A protein surface that mixes acidic, basic and aromatic side chains poses a chemical problem: a binder must cover the oily patches while compensating the polar groups it takes out of water. Here that surface spans strands and loops of a DUF192 domain-containing protein from a candidate division Zixibacteria bacterium, and the binder is a nanobody.

Target: MSEKDKLENNTDEPALLAVNVSKEKTVLAQRVEWAGTSAGRRHGLLGRSELDPEEGMYLAPCQWIHTFWMKFPIDVLFLAKNGRVMAIHHSLRPFRLSRPVLRAQGVLELAAGRARATNTEIGDIVEFWEERVR

Starting nanobody: EVQLQASGGGLVQPGGSLRLSCAASGITVSDYSMSWYRQAPGKQREVVATISINGNTRYQDSVEGRFTISRDMAKNTVYLQMNSLKPEDTAVYFCNAKNVFPGYYNYWGQGTQVTVSS

Predicted starting complex, target first:
Amino acid sequence: MSEKDKLENNTDEPALLAVNVSKEKTVLAQRVEWAGTSAGRRHGLLGRSELDPEEGMYLAPCQWIHTFWMKFPIDVLFLAKNGRVMAIHHSLRPFRLSRPVLRAQGVLELAAGRARATNTEIGDIVEFWEERVR
Amino acid sequence: EVQLQASGGGLVQPGGSLRLSCAASGITVSDYSMSWYRQAPGKQREVVATISINGNTRYQDSVEGRFTISRDMAKNTVYLQMNSLKPEDTAVYFCNAKNVFPGYYNYWGQGTQVTVSS
């Protein structure tokens, strides 16, 4: 394996399963897209008219977000490097600007209501699983 | 220079055991999601076991209860203990390290052959 693999942004990356391992491995989203490029981070969920309950977007590195140009509310989870939930914005409406979470590694965006439906709390650990292994 | 050195493969009879080792250099195994994949002739590579940066383990259904992934932080090494081996476990086994933060990193080791036959 060469160093090239770590330098390329792979737009064909498999969808990630987001799991709250602090809540009995409850699935937060079955299809999480990773937005690791500057272009991907800027475009996030823009242009979407809704987000299915099974869909999510993870933006990293990211310490704050805005919802300008979004057409629907979302749940926003700020995650540390190990996946610890540092902050939650429930049903963050369009045209909002979050406060920075300076120690966050990234932001997980979920359909509005998913965090409450899964009993996800600050301090919980979220993991991303690349392949479903029952 | 990241290197993942897989070893411990070999020929074994059904019901036997093997322990695979993946010695890492250039990375710290606890910073990565570490996995074992396998590829049998004519088949696509598949994940068999994963240990997350938080220490949580996951297994393919066909190996759960028989295989155990673990890591030794002091030796910077990941293991796959394979018990109750079956002919269907015959494959080349690969060690993999992935980190989705802050960028996407995906490192592969060279494979080690495991052959289970009577």

Every structure and binding effect described here comes from computation, not measurement. Numbering is sequential along each chain, with no antibody scheme. Each candidate makes substitutions in the incumbent, the best binder so far, and is compared with it.

## Candidate 1

Would Tyr59Trp, Phe101Leu and Pro102Thr together hurt the binder's grip? No, predicted binding improves greatly, and this becomes the incumbent.

In CDR2, Tyr59 only grazes the target's Val133, whereas Trp59 forms a backbone hydrogen bond with its Arg134. In CDR3, Phe101 lies against the target's Tyr58, Ala60, Gln105 and Phe128. Leu101 keeps Phe128, reaches Lys81, Asn82 and Gly83, and hydrogen-bonds to Tyr58 through the backbone. Thr102 rests against the target's Lys81 and Gln105, where proline made only glancing contacts. The loop may sit better, but no single substitution can claim the gain.

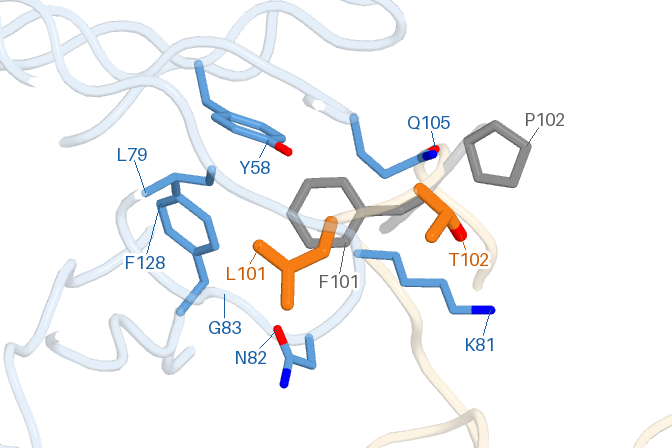
Phe101Leu and Pro102Thr near the target's Tyr58, Asn82, Gln105 and Phe128, with old side chains gray, new ones orange and target residues blue. The close-ups each come from a single predicted structure, whose polar contacts are dashed; the discussion ignores those that don't recur across predictions.

## Candidate 2

Would dropping Arg58Ala from the panel mean missing a better binder? Yes, it is predicted to bind better and becomes the incumbent.

This CDR2 position touches the target's Trp129, Val133 and Arg134 with either side chain. Alanine probably relieves crowding and removes a positive charge beside Arg134. Nearby, the binder's Val47 now meets the target's Glu130, and its Thr57 gains a backbone hydrogen bond with Lys25.

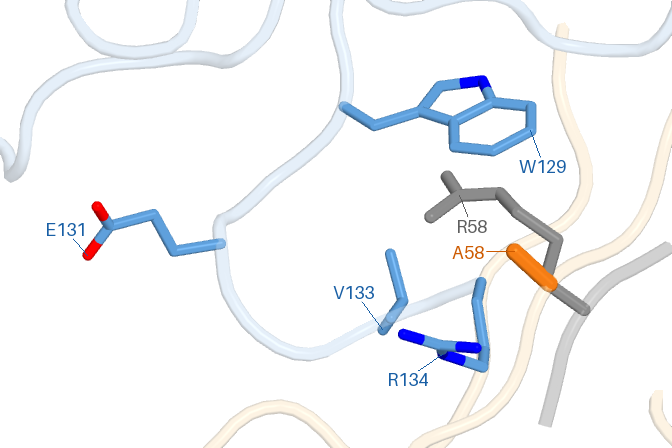
Arg58Ala beside the target's Trp129, Val133 and Arg134.

## Candidate 3

Could Asn56Ser cost the binder some grip? Yes, the modelled grip loosens, and the incumbent stays.

Asn56 in CDR2 leans on the target's Glu127 and hydrogen-bonds to it. Serine loses that bond and merely brushes the surface, probably because it is too short.

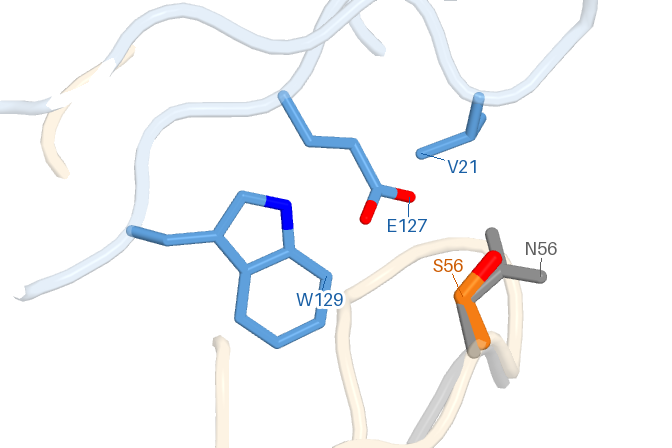
Asn56Ser near the target's Val21, Glu127 and Trp129.

## Candidate 4

Should Lys98Glu with Tyr104Gly be avoided? Yes, predicted binding drops sharply.

In CDR3, Lys98 forms a salt bridge with the target's Glu130, and Tyr104 covers its Glu13 and Trp34. The candidate finds no reliable binding position, so its contacts are unknown. Repulsion between Glu98 and Glu130 is plausible, though the substitutions are not tested separately.

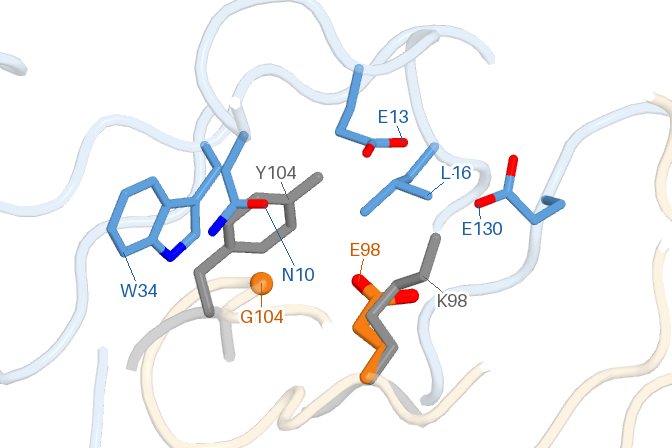
Lys98Glu and Tyr104Gly laid onto the earlier pose, near the target's Glu13, Trp34 and Glu130.

## Candidate 5

Would Ser52Ala hurt the binder's hold? Yes, it is predicted to weaken binding greatly.

Ser52 in CDR2 hydrogen-bonds to the target's Glu127. Alanine removes only the hydroxyl, yet no dependable complex emerges, suggesting that this bond anchors the loop.

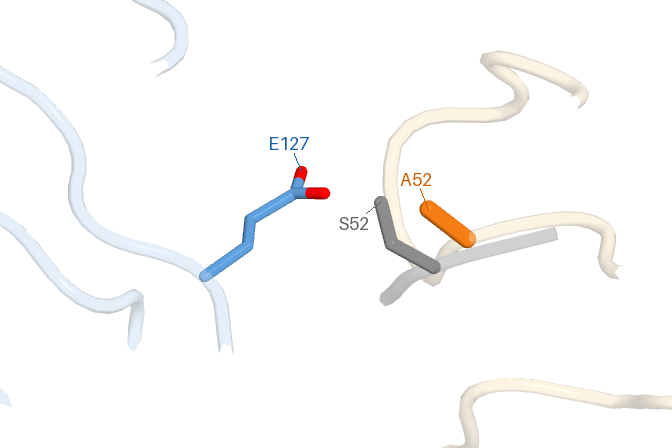
Ser52Ala beside the target's Glu127.

## Candidate 6

Would skipping Ser52Tyr mean missing a better binder? No, computed binding declines steeply.

Again the binder fails to settle convincingly. Tyrosine has a hydroxyl, but on a bulky ring that probably cannot place it where serine meets the target's Glu127.

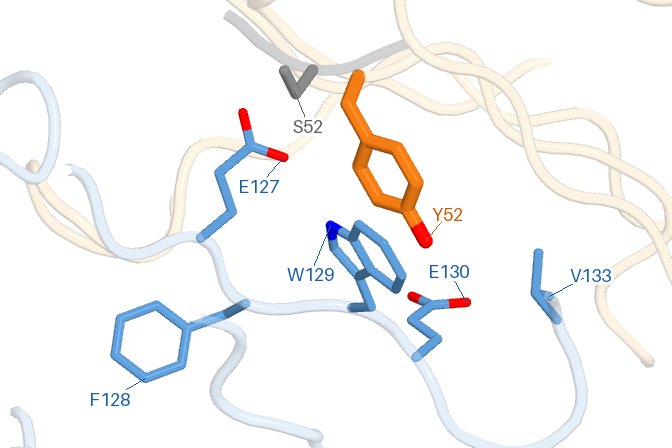
Ser52Tyr near the target's Glu127, Phe128 and Trp129.

## Candidate 7

Could Ser52Lys, Leu101Gln and Tyr104Ser together cost some grip? Yes, the predicted loss is large.

They alter the binder's contacts with the target's Glu127, Phe128 and Trp34, respectively, and no credible pose remains. Lysine complements glutamate in charge but may be too long here. Losing Ser52 could suffice, so this says little about the CDR3 substitutions.

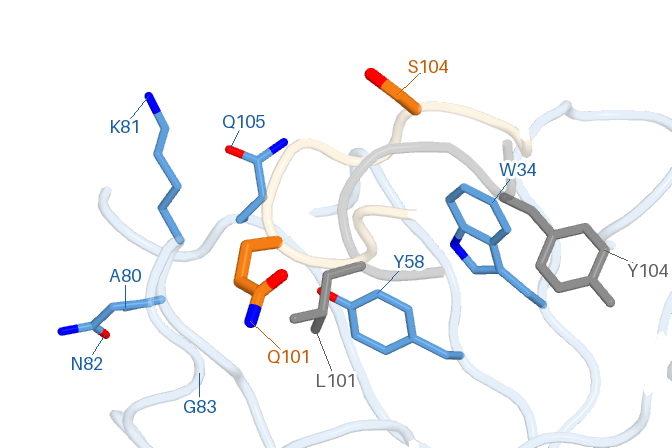
Leu101Gln and Tyr104Ser near the target's Trp34, Tyr58 and Asn82.

## Candidate 8

Should Lys98Arg with Asn106Ala be avoided? Not necessarily; the pair is predicted to be neutral, and the incumbent stays.

Arg98 keeps the positive charge but loses the salt bridge to the target's Glu130. Position 106 in CDR3 only skims the target either way. The bridge therefore looks dispensable, although the binder's Val100 gains a backbone hydrogen bond with the target's Trp34 that may compensate.

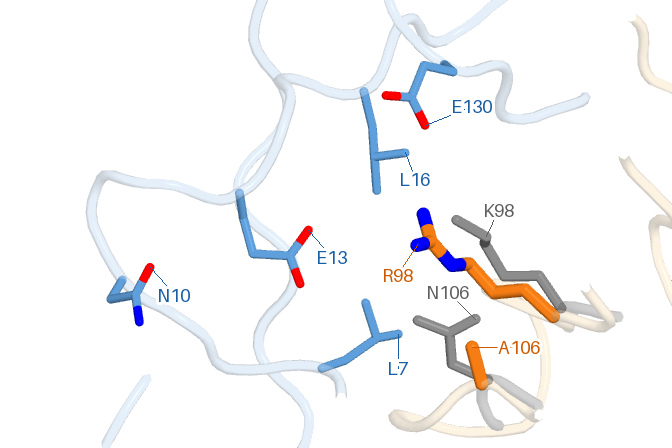
Lys98Arg and Asn106Ala near the target's Leu7, Glu13 and Glu130.

## Candidate 9

Would Gly103Arg with Tyr104Gly hurt the grip? No, modelled binding holds steady, leaving the incumbent in place.

Arg103 lies against the target's Trp34, which Gly103 hardly reached, while Gly104 gives up tyrosine's contacts with Trp34 and Glu13. One may offset the other. Tolerance of Gly104 here points toward Lys98Glu as the trouble in candidate 4.

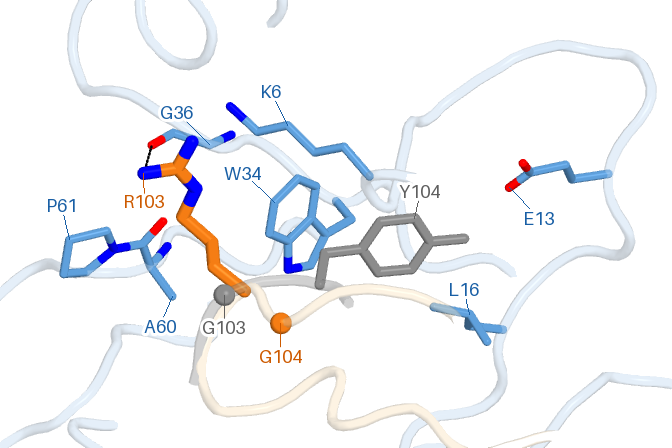
Gly103Arg and Tyr104Gly near the target's Glu13 and Trp34.

## Candidate 10

Would omitting Gly103Asp with Asn106Glu mean missing a better binder? No, it is expected to bind about the same.

Asp103, like glycine, scarcely touches the target's Trp34. Glu106 gains contact with the target's Leu7 and a backbone hydrogen bond with its Asp5, but brings two negative charges together. These effects may cancel.

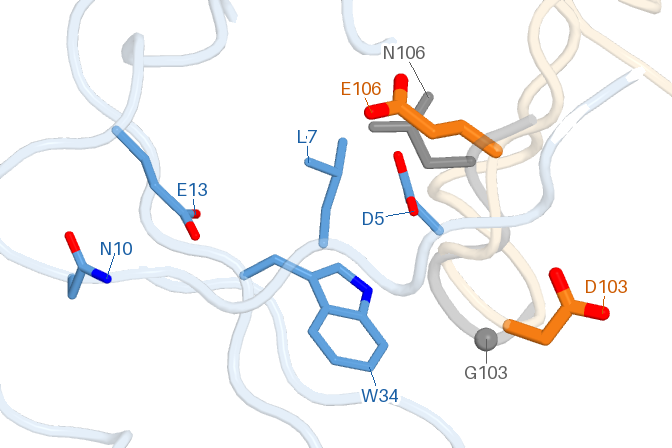
Gly103Asp and Asn106Glu near the target's Asp5, Leu7 and Trp34.

## Candidate 11

Could Tyr104Ala with Tyr105Gly cost some grip? No, the predicted grip tightens, making this the incumbent.

Position 104 gives up the target's Glu13 and Trp34, and position 105 has no lasting contact before or after. The binder's Val100 gains a backbone hydrogen bond with Trp34, but so it does in neutral candidates. The contacts do not explain the gain; perhaps CDR3 settles more easily without the rings.

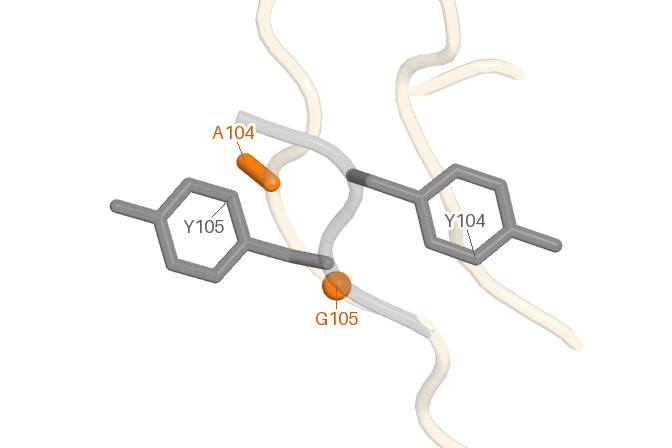
Tyr104Ala and Tyr105Gly, with the earlier binder laid onto the candidate's pose and no target residue close enough to draw.

## Candidate 12

Should Ala58Leu, Trp59Tyr and Lys98Leu together be avoided? Yes, predicted binding drops, and the incumbent stays.

Leu58 touches the same target residues as alanine, and Tyr59 keeps the backbone bond with the target's Arg134. Leu98 meets the target's Trp34, whereas Lys98 by now only grazes Glu130. Elsewhere, the binder's Ile53 and Asn54 lose their hold on the target's Asn82. Bulk at 58 might displace CDR2, but blame cannot be assigned.

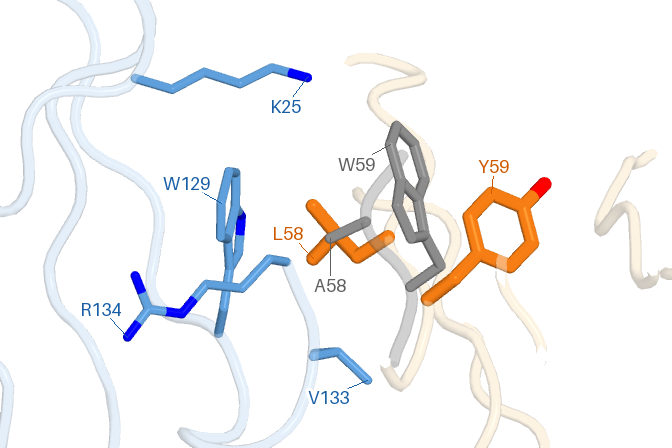
Ala58Leu and Trp59Tyr near the target's Trp129, Val133 and Arg134.

## Candidate 13

Would restoring proline with Thr102Pro hurt the grip? Yes, computed binding weakens greatly.

The pose shifts, and position 102 leaves the target's Gln105 for its Trp34, Gly36 and Ala60. The binder's Val100 loses the target's Leu16 and Phe128, and Leu101 loses its backbone bond with Tyr58. Proline's rigid ring probably misplaces these neighbors, suggesting that Pro102Thr contributed to the gain in candidate 1.

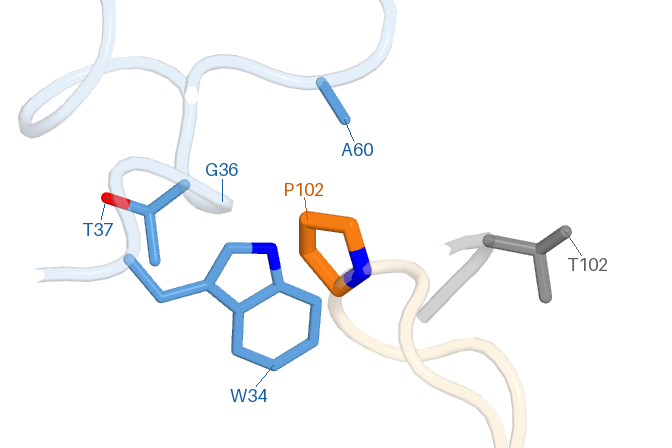
Thr102Pro near the target's Trp34, Gly36 and Ala60, with the earlier binder laid onto the candidate's pose.

## Candidate 14

Would dropping Val100Phe mean missing a better binder? No, predicted binding is about the same.

Both CDR3 residues touch the target's Leu16 and Phe128 and make a backbone hydrogen bond with its Trp34. The ring apparently fits but finds no new partner, and the binder's Leu101 loses the target's Leu79.

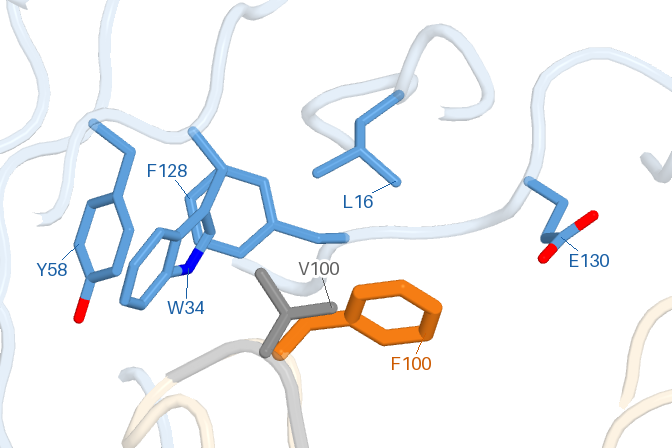
Val100Phe among the target's Leu16, Trp34 and Phe128.

## Candidate 15

Could Val100Ile cost some grip? No, the modelled grip stays as before.

Isoleucine preserves valine's branching and its contacts with the target's Leu16, Trp34 and Phe128. The extra carbon seems to add little.

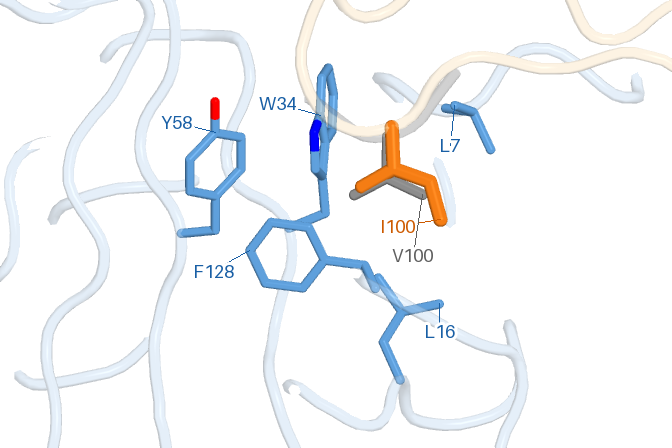
Val100Ile among the target's Leu16, Trp34 and Phe128.

## Candidate 16

Should Asn106Pro be avoided? Not necessarily; it is predicted to be neutral.

Neither residue makes lasting contact with the target, and this end of CDR3 seems to tolerate a stiffer backbone.

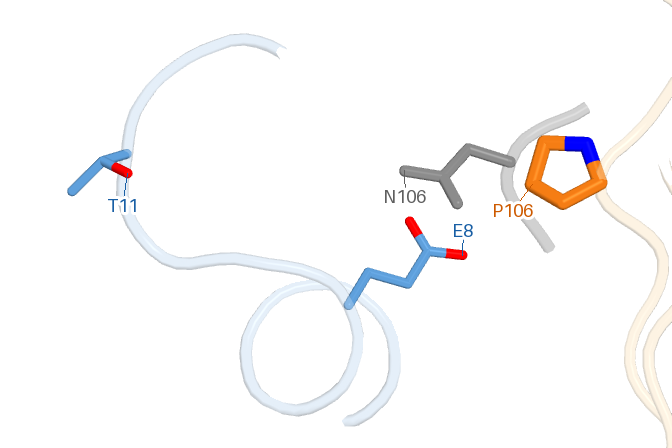
Asn106Pro near the target's Glu8 and Thr11.

## Candidate 17

Would Val100Arg hurt the grip? No, binding is expected to hold steady.

Arginine keeps the target's Phe128, gives up Leu16 and the Trp34 backbone bond, and forms a salt bridge with Glu130. The charge pair plausibly repays what is lost.

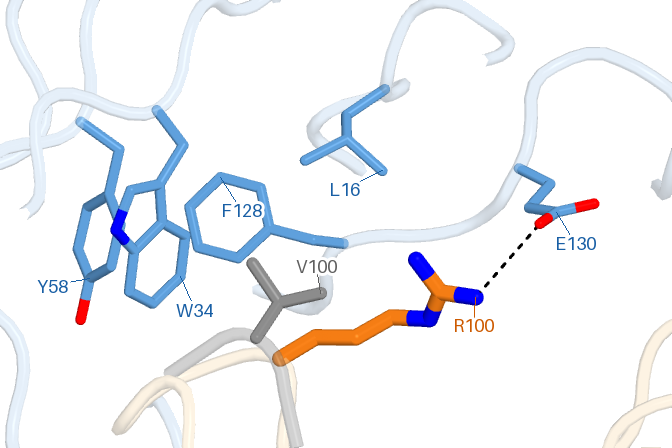
Val100Arg near the target's Leu16, Phe128 and Glu130.

## Candidate 18

Would skipping Asn54His mean missing a better binder? No, computed binding is about the same, and the incumbent stays.

Asn54 in CDR2 hydrogen-bonds to the target's Asn82 backbone and Glu127. Histidine keeps the first bond and trades the second for contact with Asn82, Ile125 and Glu127, apparently an even exchange.

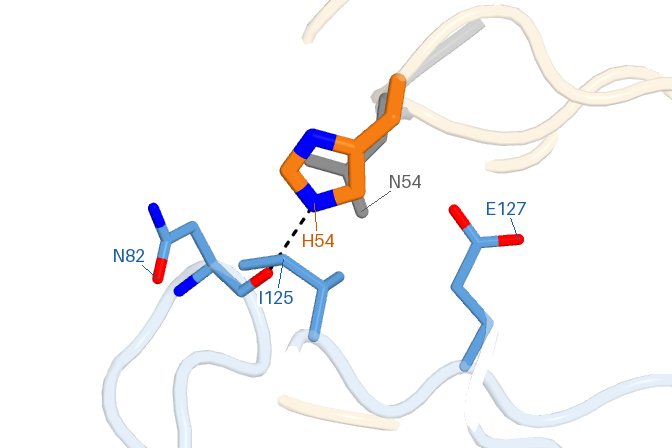
Asn54His near the target's Asn82, Ile125 and Glu127.

## What the target asks for

The best design is candidate 11, carrying Arg58Ala, Tyr59Trp, Phe101Leu, Pro102Thr, Tyr104Ala and Tyr105Gly. It is predicted to bind far better than the starting nanobody, with a confidently modelled interface.

Final nanobody: EVQLQASGGGLVQPGGSLRLSCAASGITVSDYSMSWYRQAPGKQREVVATISINGNTAWQDSVEGRFTISRDMAKNTVYLQMNSLKPEDTAVYFCNAKNVLTGAGNYWGQGTQVTVSS

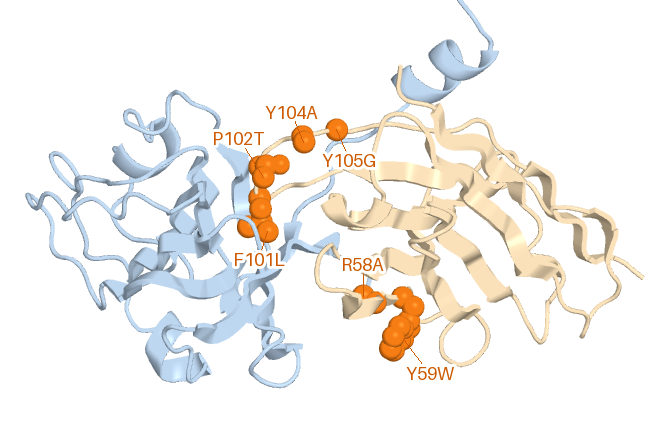
The final complex, with the target pale blue, the binder pale orange and side chains that differ from the start as orange spheres.

The predictions favor precisely sized hydrogen-bond donors in CDR2 around the target's Glu127: serine at 52, asparagine at 56, and asparagine or histidine at 54. They favor alanine at 58, letting Trp59's backbone lie beside the target's Arg134. In the framework, Asp61 pairs with that arginine and Tyr37 hydrogen-bonds to the target's Glu130, though neither is varied.

In CDR3, they favor Leu101 against the target's Phe128 and Thr102 against its Gln105. Position 100 accepts valine, isoleucine, phenylalanine or arginine, positions 103 and 106 look permissive, and small residues at 104 and 105 are favored as a pair. They argue against replacing Ser52, shortening Asn56, arginine at 58, proline at 102 and, less certainly, a negative charge at 98 facing the target's Glu130.